# A helical minibinder on a Geminocystaceae phosphoribosyltransferase

The binder covered a largely polar surface of this phosphoribosyltransferase. On one side, the end of a target helix ran into a short loop. Beside it, a longer loop and its flanking strands presented glutamines, an aspartate and neighbouring tyrosines.

Target sequence: MEKNQEKQLVCGWEEFWGCCETVAQAMINNHQSYTQAIAIVRGGYYLGDYLSRRFQIPLGVIATKSYSESNHQQEELIIGELSWVQKPYGKILLVDDLVDTGITLKAIKNKLIQEYEVEVDTAVIWQKSHAQFQPDYYHSVTPSDCWIIQPFEI

Starting binder, 81 residues: GIDELEKKLNEALSKLRVPIYRTKANKLLKAVEDYKEGLVSKERVKNVAEEILELVKDRKSEDAKAIKERAEEILDYLKKN

Backbone model:
């Protein structure tokens, strides 16, 4: 049986910024406002910066490192310190570029809620059809076997 | 059918005032759309609907009741289909 290994979505900068605006418009059309965007870096930086500028809100960043050692029962996740110039309060927009399983996004959302007692909406550009945690806002769902090539990965 | 429930959810969304209820209703609406397009399973729609029920379990406002009813209707549909 032939593998579907050439299934790719190549996203250039113009398309990427269009996806970002689509996500922003969904929030605008749904009458949402946020006090701060927090980007999960590196992947979430560009969407986070876009939304930060689009809504004129501060941008914080948080880095993660995950261990995916073929342990089917668990995934090890290291969450770095949140870097901010405005202490999180009110309603936070947590962003990443893509959700595969959603484990990272969910863990960081819960950490923010617990640590700062904030409300958190989540946004990404793409989520895989197999994702177990669904972001609040996203541009599109991609098949599990689709490889997304982003403009900053060239 | 699911098309009618999607329409009712969209109508309810247009009247919701509470920001987080609007977020979750929009999330459910998009999940239903993705499900109808074959992009996600009914379990994904179920999970979003259940998230709404948990959110509003102790709330009695008109907005909370409206979104609760829409989520319950969708869950009932998924059980039968």
């Amino acid at each position: 049986m032939e593998k579907n290994q050439e299934k790719q979505l190549v996203c250039g900068w113009e398309e990427f910024w269009g996806c970002c605006e689509t996500v922003a418009q969904a929030m605008i059309n749904n009458h949402q406002s946020y006090t701060q965007a927090i980007a999960i870096v590196r992947g979430g930086y560009y969407l986070g910066d876009y939304l930060s500028r689009r809504f004129q809100i501060p941008l914080g960043v948080i880095a993660t490192k995950s261990y995916s050692e073929s342990n089917h029962q668990q995934e090890e996740l290291i969450i770095g310190e949140l870097s901010w110039v405005q202490k999180p309060y009110g309603k936070i927009l947590l962003v990443d570029d893509l959700v595969d399983t959603g484990i990272t996004l969910k863990a960081i959302k819960n950490k923010l809620i617990q640590e700062y007692e904030v409300e958190v909406d989540t946004a990404v550009i793409w989520q895989k059809s197999h994702a177990q945690f669904q972001p609040d806002y996203y541009h599109s769902v991609t098949p599990s076997d689709c490889w997304i090539i982003q403009p900053f990965e060239i | 059918g699911i098309d009618e429930l999607e329409k009712k959810l969209n109508e309810a969304l247009s009247k919701l005032r509470v920001p987080i209820y609007r977020t979750k209703a929009n999330k459910l609406l998009k999940a239903v759309e993705d499900y109808k397009e074959g992009l996600v399973s009914k379990e994904r729609v179920k999970n979003v609907a259940e998230e709404i029920l948990e959110l509003v379990k102790d709330r009695k406002s008109e907005d909370a009741k409206a979104i609760k009813e829409r989520a319950e209707e969708i869950l009932d549909y998924l059980k039968k289909n």

The binder's helix 2 supplied most of the starting contacts, reaching from the target's Asn30 across Asp136 to Tyr138. All structures were computed, as was every judgement of whether a mutation strengthened, weakened or maintained binding; nothing was measured. Each trial mutated the best design so far and was compared with it.

## Helix 2 and its neighbours

Trial 1 put isoleucine in place of Leu13, lysine in place of Arg22, valine in place of Lys24 and proline in place of Val40. Computed binding went down sharply. In helix 2, Arg22 had hydrogen-bonded to the target's Asn30, and Lys24 had formed a salt bridge with its Asp136. Lysine offers fewer hydrogen-bond donors than arginine and valine has no charge, but the variant could not be placed reliably, so the cause remained uncertain.

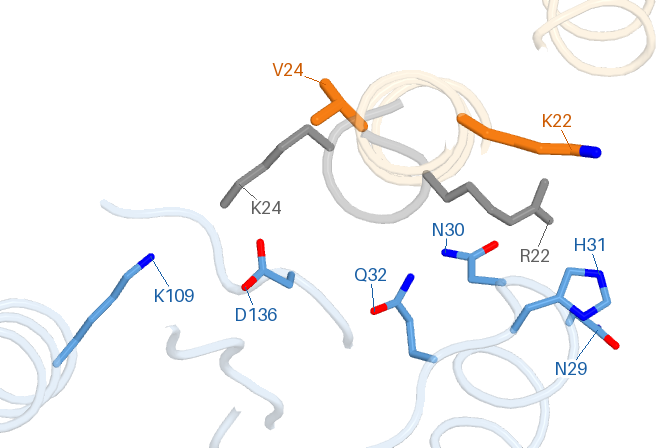
Lysine in place of Arg22 and valine in place of Lys24 near the target's Asn30 and Asp136, with old side chains gray, new ones orange and target residues blue. These views use one predicted model apiece and draw its polar contacts as dashes; only those that persist from model to model count as bonds in the text.

Trial 2, with asparagine in place of Thr23 and alanine in place of Glu51, gave a much poorer predicted binder. Thr23, in helix 2, had hydrogen-bonded to the target's Gln32, Asp121 and Tyr137, a network that asparagine's different shape may not have fitted. Alanine removed a helix 3 negative charge near the target's Asp136, yet no dependable pose emerged.

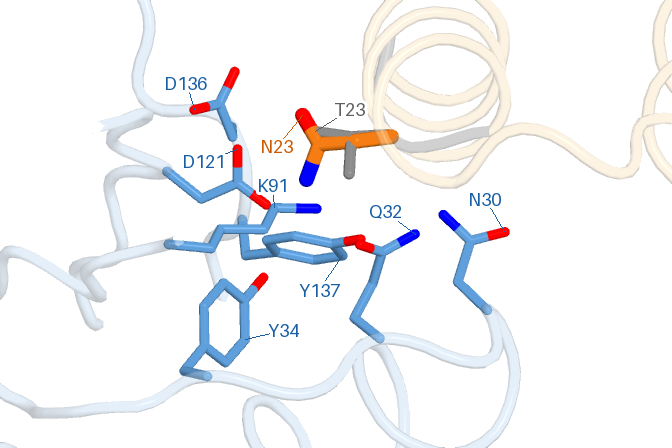
Asparagine in place of Thr23, laid onto the earlier pose, with the target's Gln32, Asp121 and Tyr137.

Trial 3 used leucine in place of Asn26 and lysine in place of Arg44, and computed binding fell steeply. Asn26 had rested against the target's Asn30, while Arg44 in helix 3 had hydrogen-bonded to its Gln127 and Ser129 backbone. With the variant's position unresolved, neither mutation could be singled out.

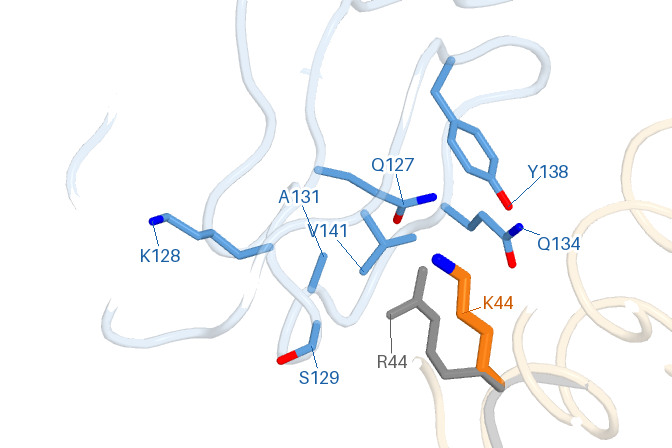
Lysine in place of Arg44, laid onto the earlier pose, with the target's Gln127 and Ser129.

In trial 4, valine in place of Lys30 and isoleucine in place of Ala31 made a far poorer predicted binder. Lys30 had lain along the target's Tyr138 and hydrogen-bonded to its His139 backbone, which valine's side chain cannot do. Ala31 had only grazed Tyr138. The variant had no reliable placement, and these β-branched residues may also have strained helix 2.

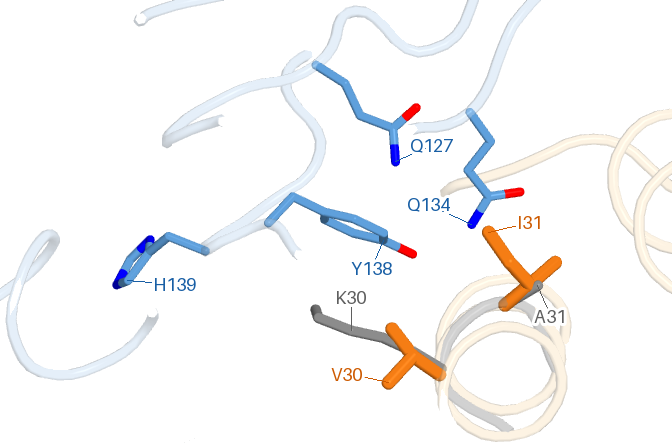
Valine in place of Lys30 and isoleucine in place of Ala31, laid onto the earlier pose, by the target's Tyr138 and His139.

Trial 5 combined asparagine in place of Pro19, histidine in place of Arg22, lysine in place of Thr23 and isoleucine in place of Val40. Computed binding dropped a long way. The helix 2 residues had all hydrogen-bonded to the target's Asn30–Gln32 patch, and the loop residue Val40 had touched its Val141. Lysine may have been too long for the threonine's site, though no trustworthy pose showed this.

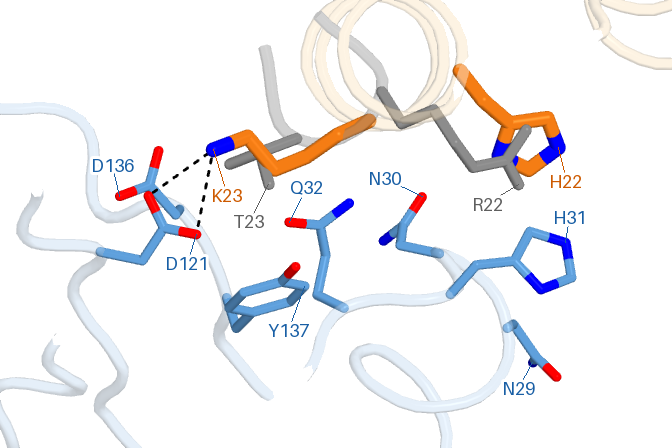
Lysine in place of Thr23 and histidine in place of Arg22, near the target's Asn30, Gln32 and Tyr137.

Trial 6 introduced methionine in place of Leu13, valine in place of Thr23, arginine in place of Lys24 and glycine in place of Arg44. This was a much poorer predicted binder, without a clear docking position. Valine resembles threonine but lacks its hydrogen-bonding hydroxyl, and glycine removed the side chain that had reached the target's Gln127. Either loss could have contributed.

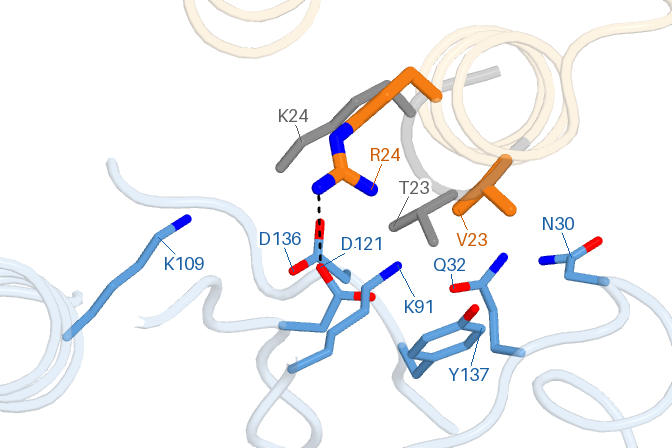
Valine in place of Thr23 and arginine in place of Lys24, near the target's Gln32, Asp136 and Tyr137.

## The flanks of the interface

Trial 7 put tyrosine in place of Leu13 and methionine in place of Arg44. Computed binding went up sharply, and this became the best design so far. In helix 1, leucine had only brushed the target's Asn30, whereas tyrosine hydrogen-bonded to it. Methionine gave up arginine's hydrogen bonds and lay against the target's Ala131 and Gln134, suggesting that this loop suited a flexible nonpolar chain. The binder's Pro19 now packed on His31 and Gln32, and its Arg22 exchanged backbone-mediated bonds with Asn30 for a bond to the Asn29 backbone. The gain could not be divided between the mutations.

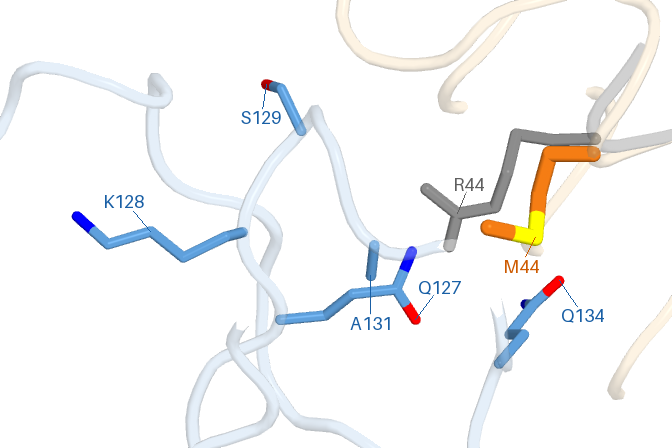
Methionine in place of Arg44, with the target's Gln127, Ser129, Ala131 and Gln134.

Trial 8, with valine in place of Ile20 and histidine in place of Asp34, produced a better predicted binder, and both mutations were kept. Position 20 in helix 2 made only glancing contact before and after. Further along, histidine retained aspartate's hydrogen bond to the target's Tyr138 and its contact with Val141, and also packed against Tyr138. A polar ring able to do both plausibly helped. The binder's Lys30 gained a bond to the Tyr138 backbone as well.

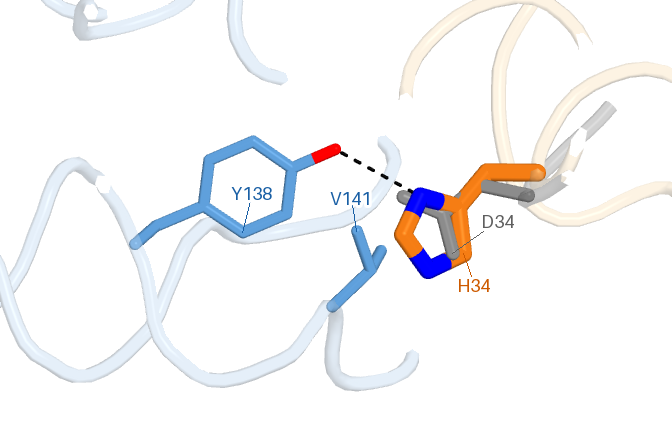
Histidine in place of Asp34, beside the target's Tyr138 and Val141.

In trial 9, tyrosine in place of Lys30 and tryptophan in place of His34 sent computed binding far down. Both old side chains had hydrogen-bonded to and packed against the target's Tyr138. Bulky rings one helical turn apart may have crowded it, but the variant's pose was too uncertain to tell.

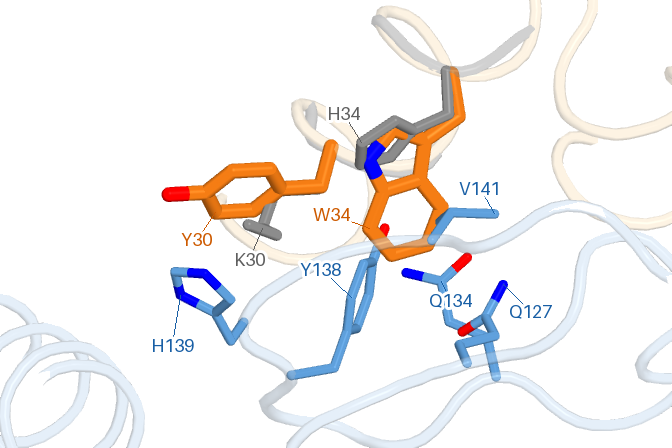
Tryptophan in place of His34 and tyrosine in place of Lys30, laid onto the earlier pose, around the target's Tyr138.

## The Asn30 patch and the Ser129–Gln134 loop

Trial 10 had histidine in place of Tyr13, tyrosine in place of Arg22, serine in place of Lys30 and isoleucine in place of Leu39. It was a far poorer predicted binder. Histidine made no lasting target contact, and Tyr22 kept its packing but lacked the bond to the target's Asn29 backbone. Serine scarcely reached Tyr138, while Ile39 in the binder's loop behaved like leucine. New contacts elsewhere, including a salt bridge from the binder's Lys24 to Asp121, apparently did not compensate.

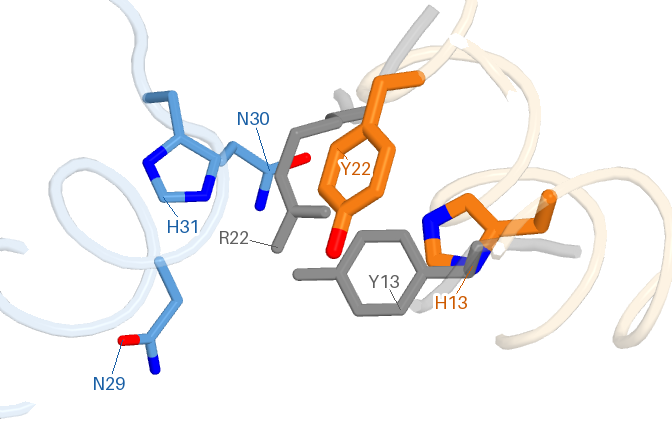
Tyrosine in place of Arg22 and histidine in place of Tyr13, by the target's Asn29, Asn30 and His31.

Trial 11 brought leucine in place of Tyr13, arginine in place of Lys24, arginine in place of Met44 and, in helix 4, glutamate in place of Asp76. Computed binding went down heavily, with no convincing pose. Reversing trial 7 removed the tyrosine that bonded to the target's Asn30 and the methionine that by now packed along Ala131 through Gln134. That fitted the pair being useful, although the other mutations clouded the comparison.

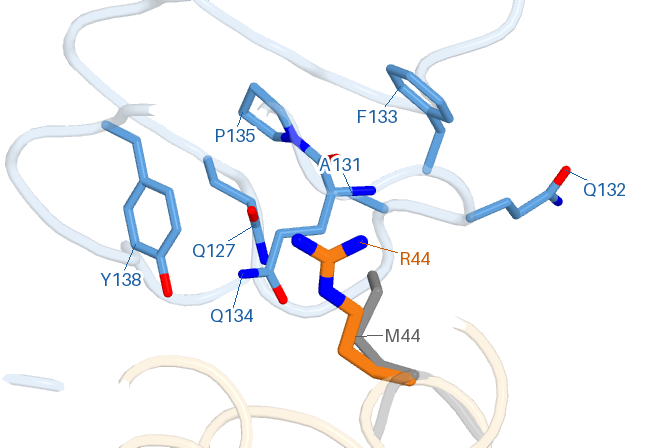
Arginine in place of Met44, laid onto the earlier pose, along the target's Ala131 to Gln134.

Trial 12 put threonine in place of Arg22 and phenylalanine in place of Leu39, yielding a much poorer predicted binder. Threonine still touched the target's Asn30 but reached neither His31 nor the Asn29 backbone, probably because it was too short. Phenylalanine kept the main-chain bond to the target's Ser129 but lost leucine's packing on Val141.

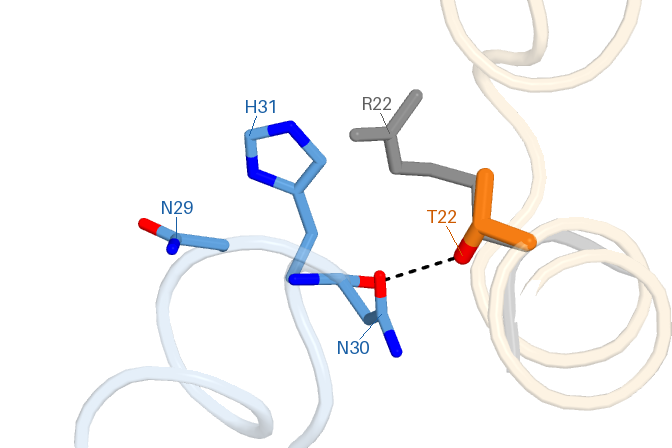
Threonine in place of Arg22, with the target's Asn29, Asn30 and His31.

Trial 13 combined methionine in place of Tyr13, lysine in place of Arg22, valine in place of Ala31 and phenylalanine in place of Met44. Computed binding was far lower, and the variant could not be docked with confidence. Methionine lacked tyrosine's hydroxyl for the target's Asn30, and a rigid phenyl ring may have followed the Ala131–Gln134 loop less well than Met44 had.

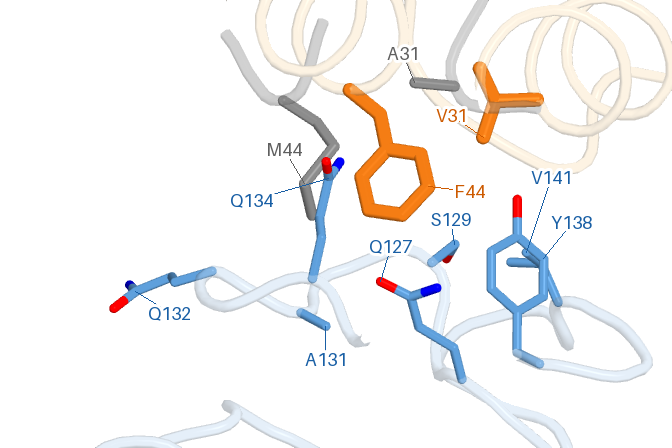
Phenylalanine in place of Met44 and valine in place of Ala31, near the target's Ala131, Gln134 and Tyr138.

## Along helix 2, from Tyr138 to Asn30

With serine in place of Lys27 and glutamate in place of Lys30, trial 14 was a much poorer predicted binder. Lys27 had hydrogen-bonded to the target's Gln134 and paired with its Asp136, and Lys30 had bonded to the Tyr138 backbone. No firm pose was available, but losing positive charges and adding a negative one probably suited this acidic neighbourhood badly.

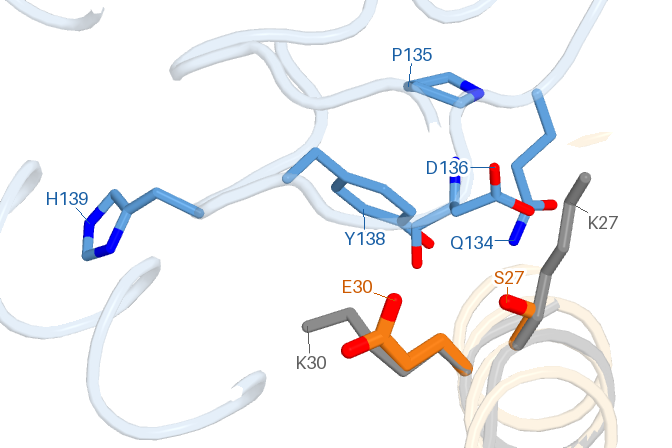
Serine in place of Lys27 and glutamate in place of Lys30, laid onto the earlier pose, near the target's Gln134, Asp136 and Tyr138.

Trial 15 used methionine in place of Leu16, glutamate in place of Val18, arginine in place of Lys30 and lysine in place of Glu37. Computed binding went up, and all four were carried forward. Arginine kept lysine's contacts with the target's Tyr138 and also bonded to the His139 backbone, as its broad guanidinium group allows. The loop positions 16 and 18 and helix position 37 had no persistent target contact, making arginine the likeliest contributor, though it was not tested alone. The binder's Leu39 lost its packing on Val141.

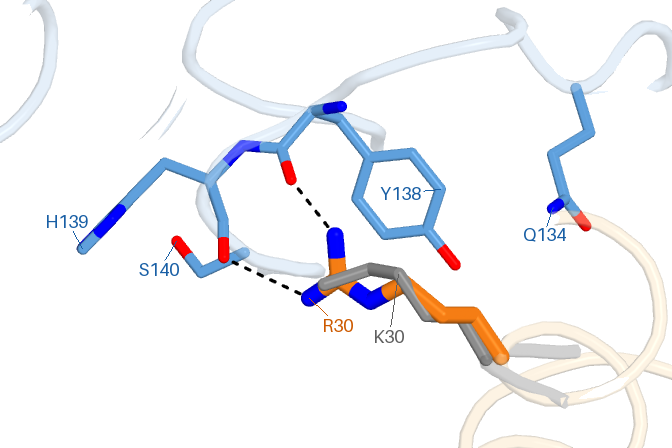
Arginine in place of Lys30, beside the target's Tyr138 and His139.

In trial 16, serine in place of Thr23 and isoleucine in place of Ala31 lowered computed binding greatly. Serine kept the hydrogen bond to the target's Tyr137 but lost the packing against it and the bond to Gln32, suggesting that threonine's methyl group helped seat the hydroxyl. Isoleucine, like alanine, only skimmed the target.

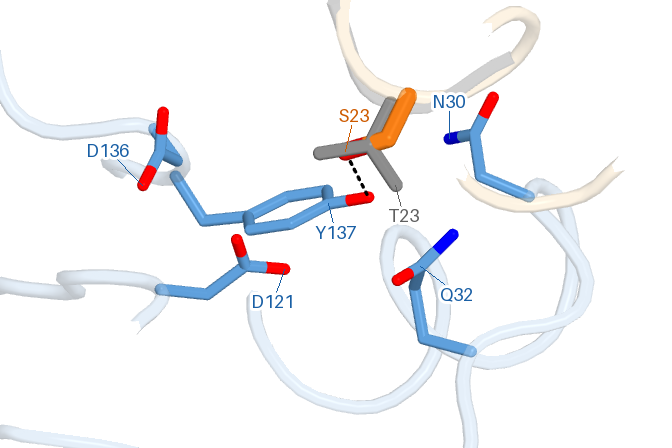
Serine in place of Thr23, with the target's Gln32 and Tyr137.

Trial 17, with isoleucine in place of Tyr13 and glutamate in place of Arg22, gave a far poorer predicted binder. Isoleucine lost contact with the target's Asn30. Glutamate hydrogen-bonded to its His31 but lacked arginine's bond to the Asn29 backbone, whose carbonyl would need a donor. A new bond from the binder's Asn26 to Asn30 apparently fell short of replacing these.

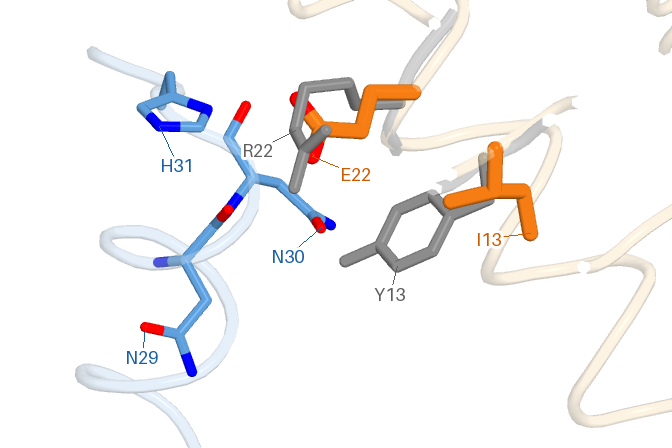
Glutamate in place of Arg22 and isoleucine in place of Tyr13, by the target's Asn29, Asn30 and His31.

## The whole interface

The best design overall came from trial 15 and included the mutations of trials 7 and 8. It was a far better predicted binder than the start, with a confidently modelled interface.

Final binder: GIDELEKKLNEAYSKMREPVYRTKANKLLRAVEHYKKGLVSKEMVKNVAEEILELVKDRKSEDAKAIKERAEEILDYLKKN

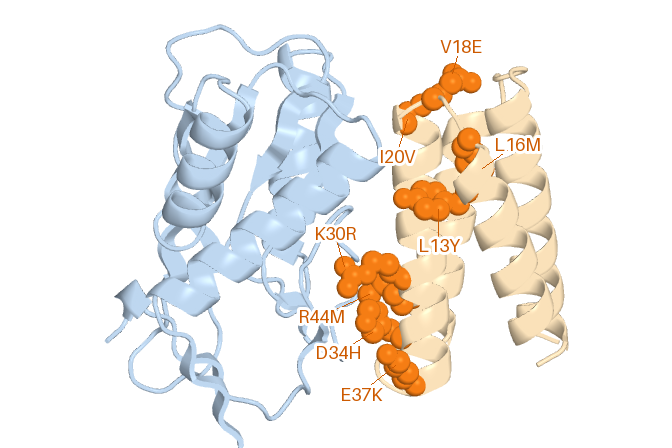
The final complex, with the target pale blue, the binder pale orange and side chains that differ from the start as orange spheres.

Every trial changed several residues, so preferences at single positions were inferences. At the target's Asn29–Gln32 patch, the predictions favored long hydrogen-bond donors, the binder's Tyr13 and Arg22, with Pro19 packing alongside. In the centre they favored the small hydroxyl-bearing Thr23 against Gln32 and Tyr137, and the positive Lys24 and Lys27 against Asp136. Around the target's Tyr138 they favored side chains that both packed and hydrogen-bonded, Arg30 and His34, with a small alanine at binder position 31. The target's Ala131–Gln134 loop was best matched by flexible, nonpolar Met44.

The predictions disfavored designs that replaced the binder's Arg22 or Thr23, even conservatively, gave up Tyr13, or removed positive charge near the target's Asp136. They also went against short or acidic side chains at binder position 30, β-branched ones at 31, and large aromatics together at 30 and 34.